# Shaping a nanobody against a bacterial phage tail protein

The target is a bacterial phage tail protein: MSTKITIPQFAICINNHGYEDDLIVRMVYQVLPDEAATQSNYLRIVDETGEDYLYPAAFFIPIIVPNEAEQLLLNAA

The starting nanobody, numbered sequentially along its chain, is: QVQLVESGGGLVQPGRSLRLSCAASGYRLRHQFVAWYRQAPGKQRELVASIEPGVPTEYADSVKGRFTISRDNGKNTVYLQMNSLKPEDTAVYYCNVDLKRYWGQGTQVTVSS

In silico complex, binder last:
Amino acid sequence: MSTKITIPQFAICINNHGYEDDLIVRMVYQVLPDEAATQSNYLRIVDETGEDYLYPAAFFIPIIVPNEAEQLLLNAA
Amino acid sequence: QVQLVESGGGLVQPGRSLRLSCAASGYRLRHQFVAWYRQAPGKQRELVASIEPGVPTEYADSVKGRFTISRDNGKNTVYLQMNSLKPEDTAVYYCNVDLKRYWGQGTQVTVSS
């Protein structure tokens, strides 16, 4: 049950209103650990620019990816 | 490295206006949550105004209708327009990004006869 105490490693973007230059709907993004952000309903996302910024958590659905996909997603960046 | 530089503060008479600027380097202000806080001597730092895409701007009750937050993405700068200034607005004003992670050095606003 310890997986619930860690920040999700990936999330899919379902809304990019107001962030259209930096997020693409239906794309998968890496989520970095940030406890303060999570407590405020934000996620720290490595966005389309390749830099990490805070985005409203409601714009994403956390996903669990197979191990093979995880490596490809991290390397595709 | 992230740097935030506030400017535009000063000494003004009650009822006058000031515009504060927060210029950022090493941090993209475009499409990010940005907030202004203030701290008067002996008091806690308090939220004054915030701006975020897709939601209405937020203001402290004590400044609603008098202050307006805005941004210029081309200059990577956020502003606080402060109208109808009162002595109670006297404080050091700070801009903040990344949910209290990065702060500027602050700019002093003094409202006095």
């Amino acid at each position: 049950m310890s997986t619930k105490i860690t920040i999700p490693q990936f999330a899919i973007c379902i809304n990019n209103h107001g962030y259209e230059d930096d997020l693409i709907v239906r794309m998968v993004y890496q989520v970095l650990p940030d406890e303060a952000a999570t407590q405020s309903n934000y996620l720290r996302i490595v966005d389309e620019t390749g830099e990490d910024y805070l985005y409203p958590a409601a714009f994403f659905i956390p996903i669990i990816v197979p191990n093979e996909a995880e490596q490809l997603l991290l390397n595709a960046a | 490295q992230v740097q935030l530089v506030e400017s535009g503060g000063g000494l003004v008479q009650p009822g006058r206006s000031l515009r504060l600027s927060c210029a950022a380097s090493g941090y993209r202000l475009r499409h990010q949550f940005v907030a202004w806080y203030r701290q008067a001597p002996g008091k806690q730092r308090e939220l004054v105004a915030s701006i975020e895409p897709g939601v209405p701007t937020e203001y402290a009750d004590s400044v609603k209708g008098r202050f307006t937050i805005s941004r210029d993405n081309g200059k990577n700068t956020v502003y606080l327009q402060m109208n109808s200034l009162k002595p109670e607005d006297t404080a050091v004003y700070y801009c903040n990004v990344d949910l209290k992670r990065y702060w500027g050095q602050g700019t002093q606003v003094t409202v006095s006869s």

All structures and outcomes here come from comparing computed models, not from measurements.

1. The first candidate changes the nanobody's tyrosine 27 to proline, in CDR1, and is a far poorer predicted binder. Tyr27 rests against target Tyr53, and with proline no reliable binding arrangement emerges. Proline removes the aromatic ring and constrains the backbone, and either could be responsible.

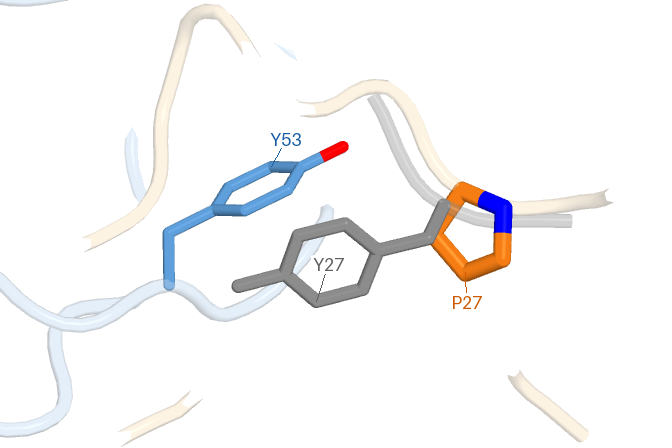
Tyrosine 27 to proline beside target Tyr53, with the old side chain gray, the new one orange and target residues blue. Dashes in these pictures mark polar contacts in a single prediction; some don't hold up in repeat predictions, and the text doesn't count them.

2. Mutating leucine 99 to glutamate, in CDR3, is predicted to diminish binding sharply. Leu99 lies against target Ala37, Tyr42 and Leu54, while the mutant cannot be placed with confidence. This largely nonpolar patch probably offers little compensation for stripping water from a carboxylate.

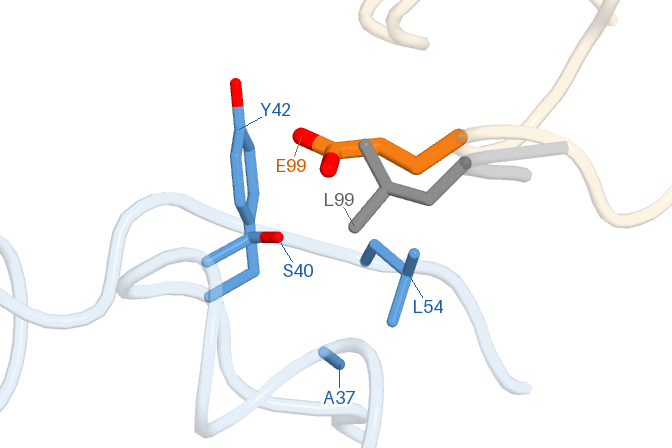
Leucine 99 to glutamate, overlaid on the earlier pose near target Ala37, Ser40, Tyr42 and Leu54.

3. Changing histidine 31 to asparagine, in CDR1, is predicted to boost binding, giving a new best design so far. His31 hydrogen-bonds to the backbone of target Gly18 and leans on Tyr19, whereas Asn31 only grazes these residues, Asp21 and Asp22. Binder Arg28 also loses its hydrogen bond to target Thr49. The contacts do not explain the gain.

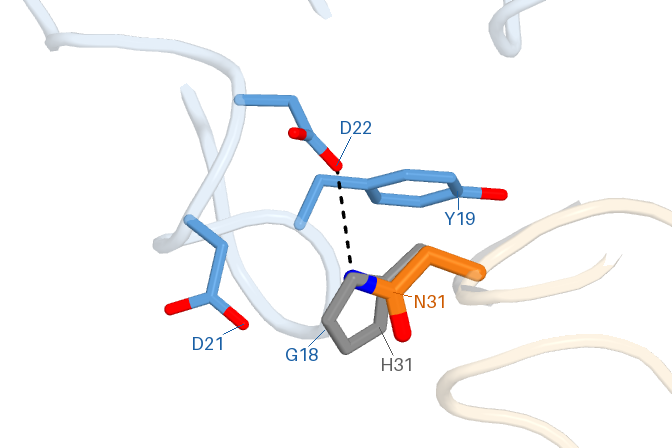
Histidine 31 to asparagine near target Gly18, Tyr19, Asp21 and Asp22.

4. Mutating aspartate 98 to glutamate, in CDR3, leaves predicted binding about the same, so Asp98 stays. Both acids form a salt bridge with target Arg44, touch target Leu54 and sit near the like-charged target Asp34. Binder Glu52 gains packing against target Tyr42, to no evident benefit. The site seems to tolerate an extra methylene.

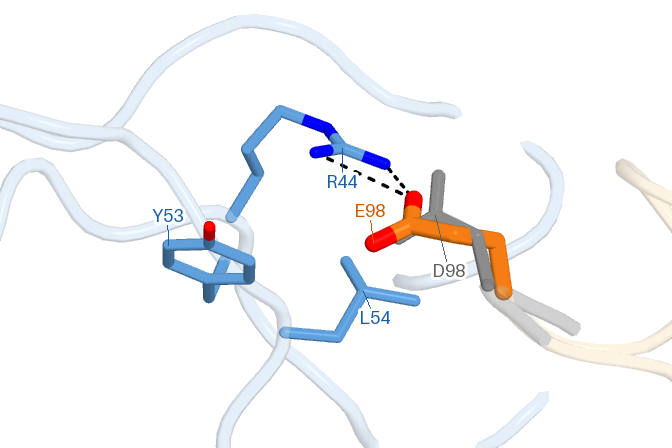
Aspartate 98 to glutamate near target Arg44, Tyr53 and Leu54.

5. A candidate changing glutamate 52 to asparagine, in CDR2, is a much poorer predicted binder. Glu52 hydrogen-bonds to target Tyr42, and the mutant yields no dependable complex. A shorter, neutral amide may be unable to replace the carboxylate as a partner for the tyrosine hydroxyl.

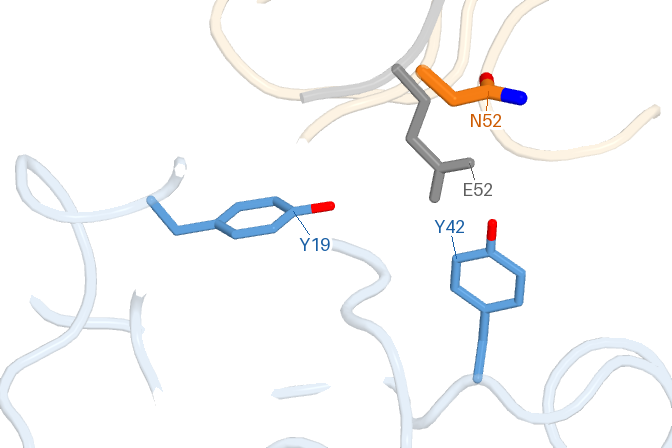
Glutamate 52 to asparagine, overlaid on the earlier pose near target Tyr19 and Tyr42.

6. Changing arginine 30 to asparagine, in CDR1, makes little difference to predicted binding and is not kept. Arg30 forms salt bridges with target Asp21 and Asp22, while Asn30 has no consistent partner. Those bridges apparently add little, perhaps because pairing the charges barely repays their lost hydration.

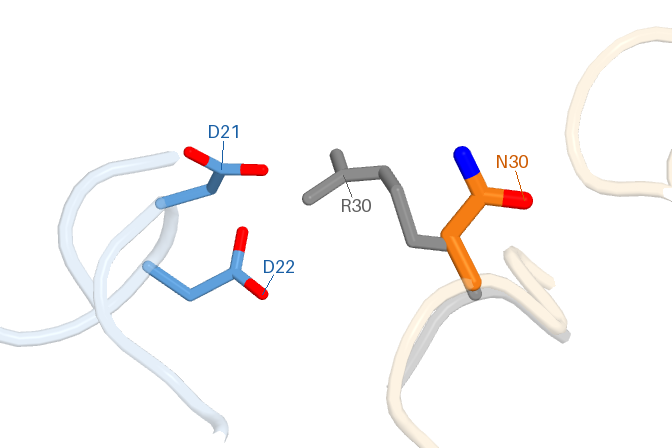
Arginine 30 to asparagine near target Asp21 and Asp22.

7. Mutating arginine 28 to tryptophan, in CDR1, is predicted to diminish binding greatly. Tryptophan preserves the packing and backbone hydrogen bond with target Tyr53, but loses the salt bridges to target Asp22 and Asp47 and the hydrogen bond to Tyr55. Bulk seems a poor substitute for a positive group that engages several polar partners at once.

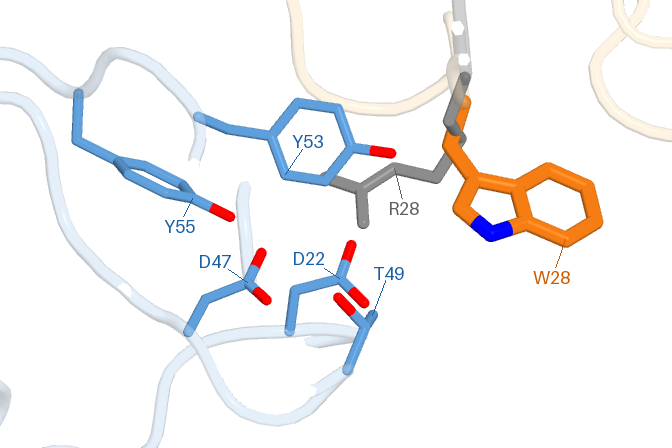
Arginine 28 to tryptophan among target Asp22, Asp47, Tyr53 and Tyr55.

8. Changing glutamine 32 to methionine, in CDR1, gives a better predicted binder and is carried forward. Gln32 packs against only target Tyr53, while Met32 also reaches Tyr19 and Tyr55. A flexible, nonpolar thioether plausibly fits among these aromatic rings better than a polar amide does.

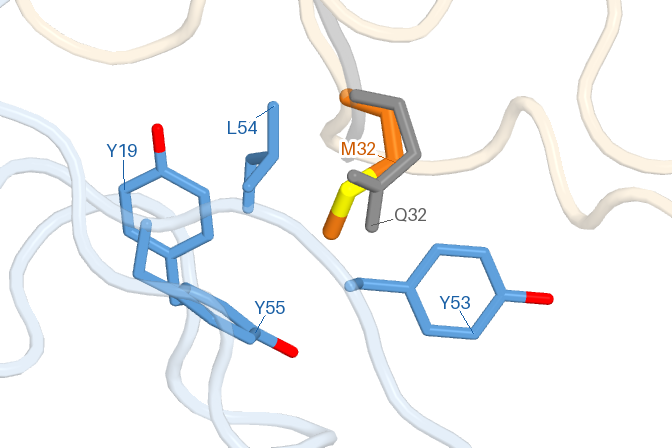
Glutamine 32 to methionine among target Tyr19, Tyr53 and Tyr55.

9. Mutating phenylalanine 33 to tyrosine, in CDR1, leaves predicted binding essentially unchanged, and the candidate is set aside. Neither ring makes lasting contact with the target, so the added hydroxyl appears to have nothing to engage.

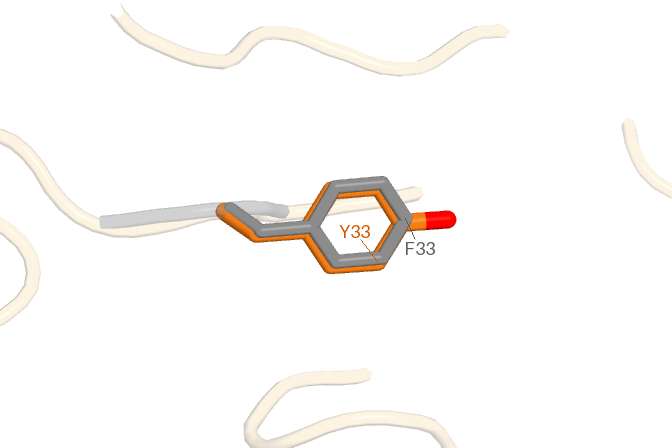
Phenylalanine 33 to tyrosine, with no target residue close enough to draw.

10. This candidate combines arginine 28 to lysine, arginine 30 to phenylalanine, asparagine 31 to proline and glycine 54 to glutamate. It is a far poorer predicted binder, with no trustworthy placement on the target. Lysine keeps the charge of Arg28 but may not reproduce its network with target Asp22, Asp47 and Tyr55. Phenylalanine cannot form the salt bridges of Arg30, and replacing the lightly touching Asn31 and Gly54 could strain their loops. The blame cannot be assigned to one mutation.

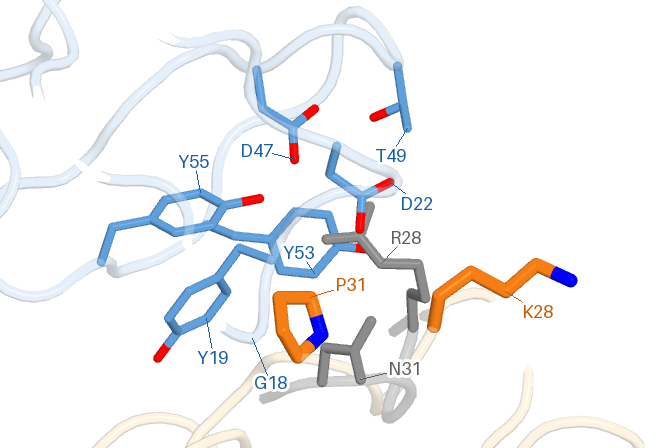
Arginine 28 to lysine and asparagine 31 to proline, overlaid on the earlier pose near target Tyr19, Asp22, Asp47 and Tyr55.

11. Changing arginine 101 to glycine, in CDR3, is predicted to diminish binding severely, leaving the pose uncertain. Arg101 sits near target Arg44, so its removal might be expected to relieve repulsion. That contact does not explain the loss, though glycine may loosen the loop.

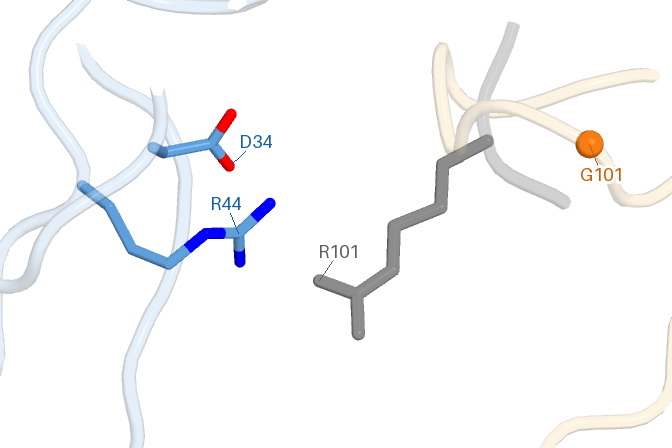
Arginine 101 to glycine, overlaid on the earlier pose near target Asp34 and Arg44.

12. This candidate combines phenylalanine 33 to tyrosine with three CDR2 mutations: proline 53 to histidine, glycine 54 to leucine and glutamate 58 to lysine. It is a better predicted binder, and all four enter the best design so far. Where Pro53 rests on target Gly18 and Tyr19, His53 hydrogen-bonds to the backbone of target His17 and packs against His17, Tyr19 and Phe59. Binder Leu54 settles against target His17, which glycine only brushes. Binder Asn31 now hydrogen-bonds with target Gly18 and Tyr19 and packs against the latter. Tyr33 just grazes target Tyr42, and position 58 has no regular partner before or after. The closer fit around the target's His17 loop is a likely cause, but no mutation can be credited alone.

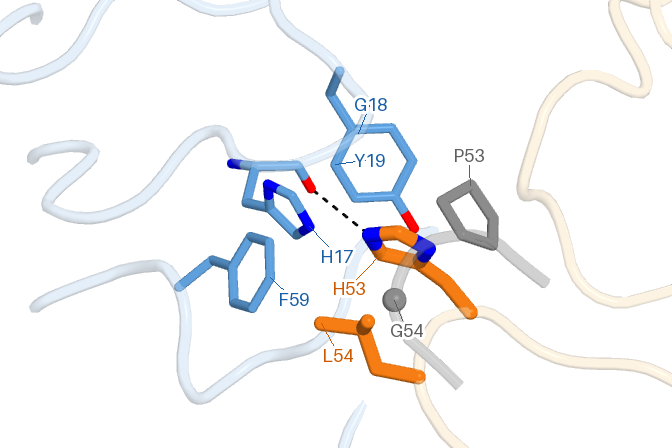
Proline 53 to histidine and glycine 54 to leucine near target His17, Gly18, Tyr19 and Phe59.

13. Together, arginine 28 to lysine, tyrosine 33 to serine, aspartate 98 to glycine and leucine 99 to methionine are predicted to diminish binding greatly. No convincing complex forms. Tyr33 has little contact to lose, but the set alters the Arg28 network, removes the acid paired with target Arg44 and reshapes the side chain facing target Ala37 and Leu54. Any of these could contribute.

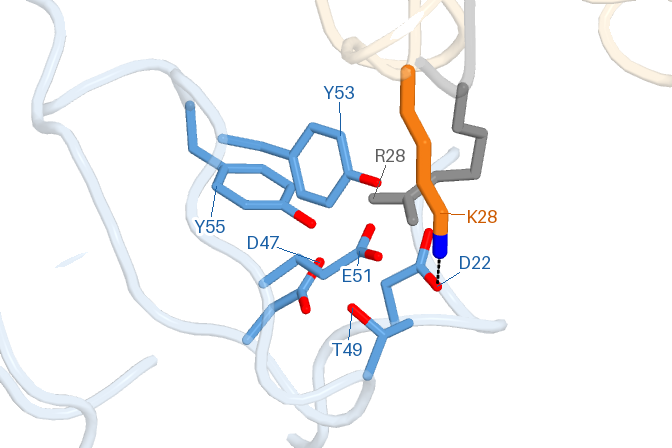
Arginine 28 to lysine among target Asp22, Asp47, Tyr53 and Tyr55.

14. Combining arginine 30 to alanine, asparagine 31 to histidine, methionine 32 to glutamine and lysine 100 to glycine gives a much poorer predicted binder, with no settled pose. The set replaces Asn31, now bonded to target Gly18 and Tyr19, and Met32, which spans three target tyrosines. It also removes the Arg30 bridge to target Asp22, while Lys100 has no stable contact to lose. Undoing two earlier gains may matter, but the effects cannot be separated.

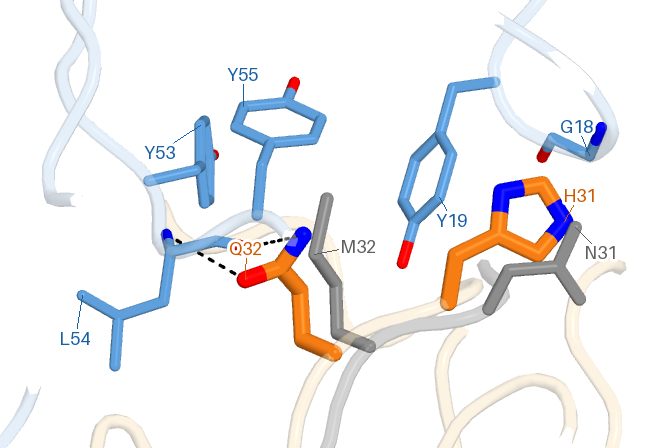
Methionine 32 to glutamine and asparagine 31 to histidine near target Gly18, Tyr19, Tyr53 and Tyr55.

15. Mutating arginine 101 to serine is predicted to diminish binding steeply, and the mutant cannot be positioned reliably. In the best design so far, Arg101 forms a salt bridge with target Asp52 while remaining near Arg44. Losing that bridge may hurt, but glycine also fares badly in a design without it, so arginine may support the shape of CDR3 as well.

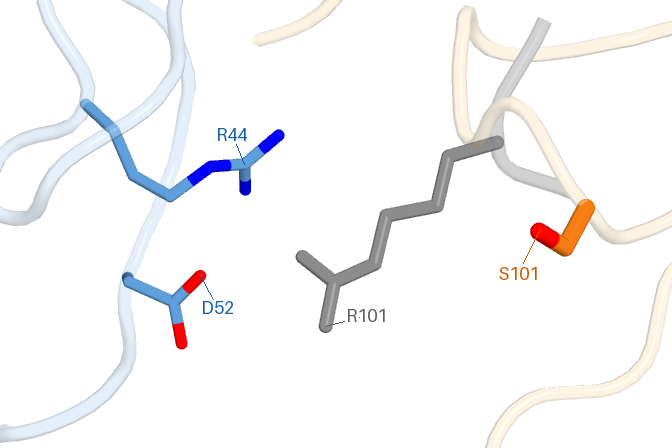
Arginine 101 to serine, overlaid on the earlier pose near target Arg44 and Asp52.

16. Changing valine 34 to alanine, in CDR1, is predicted to boost binding and is kept. Neither residue touches the target consistently, so direct contacts offer no explanation. A smaller side chain might let the neighboring loops settle differently.

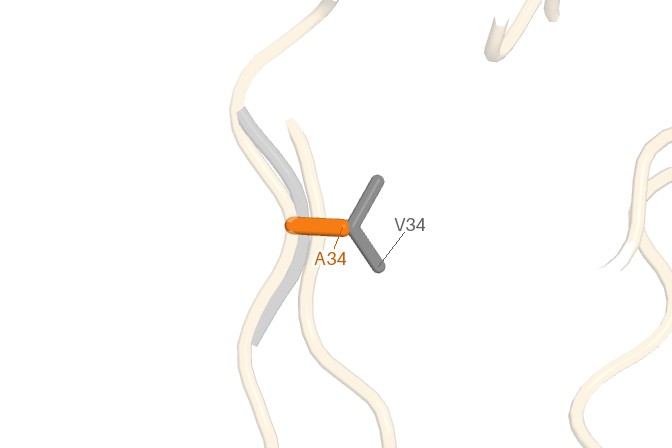
Valine 34 to alanine, with no target residue close enough to draw.

17. Mutating methionine 32 to glutamine gives a poorer predicted binder, so Met32 stays. Glutamine keeps contact with target Tyr53 but loses Tyr19 and Tyr55, and a regained salt bridge from binder Arg30 to target Asp22 does not compensate. This mirrors candidate 8 and supports the value of nonpolar packing here.

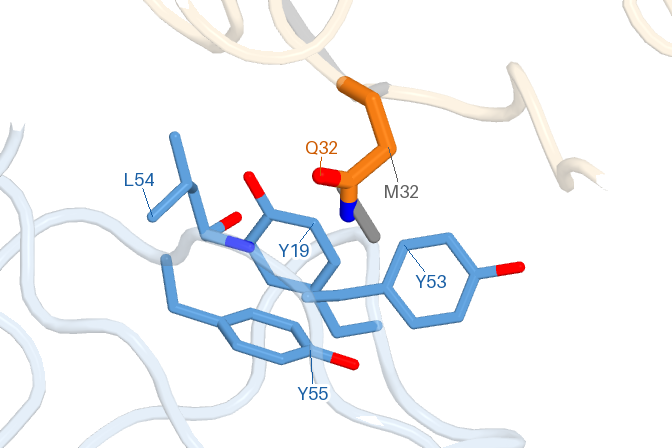
Methionine 32 to glutamine among target Tyr19, Tyr53 and Tyr55.

18. A candidate changing arginine 28 to asparagine is a far poorer predicted binder. Of the Arg28 contacts, only the backbone hydrogen bond to target Tyr53 survives, although binder Arg30 picks up a bridge to target Asp22. As with tryptophan, the likely cost is the missing charged network with target Asp22, Asp47 and Tyr55.

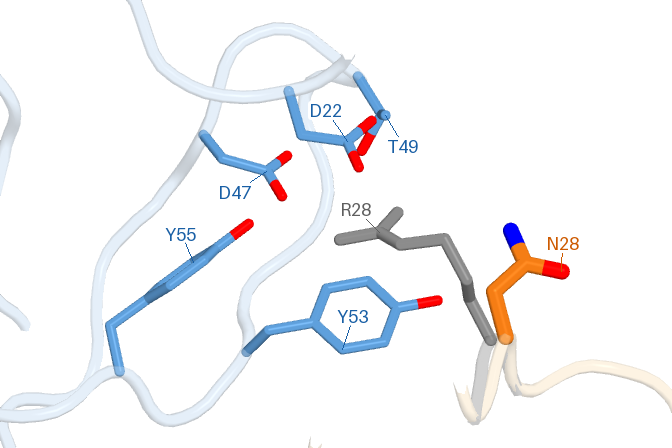
Arginine 28 to asparagine among target Asp22, Asp47, Tyr53 and Tyr55.

19. Changing leucine 99 to asparagine is predicted to diminish binding heavily. Leu99 nestles against target Ala37, Ser40, Tyr42 and Leu54, and the mutant finds no clear position. Since neutral asparagine and charged glutamate both fare badly, the patch probably needs a nonpolar side chain.

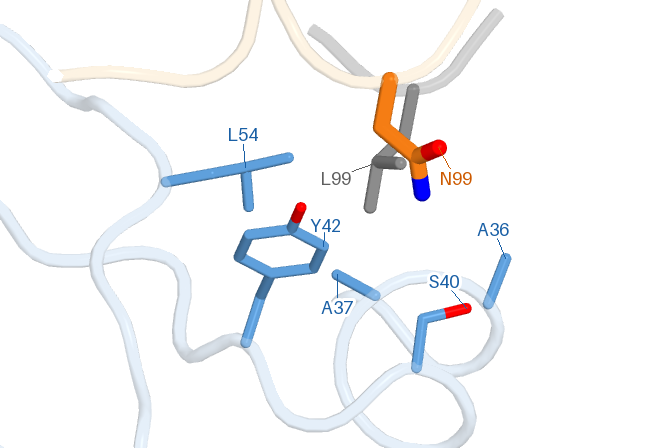
Leucine 99 to asparagine near target Ala37, Ser40, Tyr42 and Leu54.

The best design overall is candidate 16, a far better predicted binder than the starting nanobody, with a confidently modelled interface. It carries Asn31, Met32, Tyr33, Ala34, His53, Leu54 and Lys58.

Its sequence is: QVQLVESGGGLVQPGRSLRLSCAASGYRLRNMYAAWYRQAPGKQRELVASIEHLVPTKYADSVKGRFTISRDNGKNTVYLQMNSLKPEDTAVYYCNVDLKRYWGQGTQVTVSS

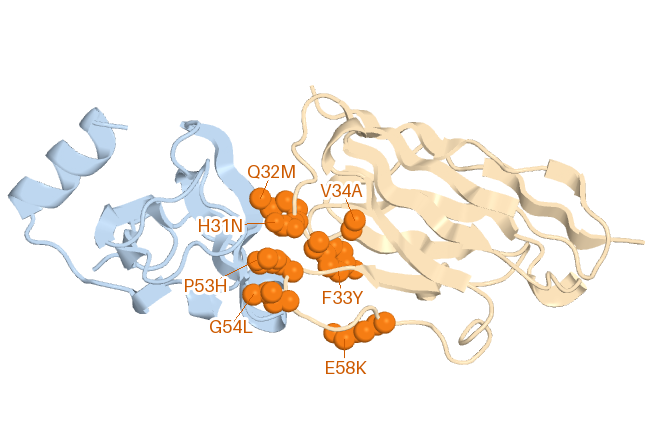
The final complex, with the target pale blue, the binder pale orange and side chains that differ from the start as orange spheres.

Against this target, the predictions favor arginine at binder position 28, reaching target Asp22, Asp47 and Tyr55. They also favor two nonpolar anchors: methionine at 32 among target Tyr19, Tyr53 and Tyr55, and leucine at 99 against target Ala37, Tyr42 and Leu54. Around these, they support Tyr27 beside target Tyr53, Glu52 bonded to target Tyr42, either acid at 98 facing target Arg44, and arginine at 101. Binder His53 and Leu54 cover the target's His17 loop, though their benefit is seen only within a group of mutations. Asn31 and Ala34 are preferred for less clear reasons.

The predictions disfavor neutral replacements at binder position 28, polar side chains at 32 or 99, proline at 27, asparagine at 52 and small residues at 101. They also show that salt bridges differ in worth: those of Arg30 appear dispensable, while every candidate that replaces Arg28 is a far poorer predicted binder.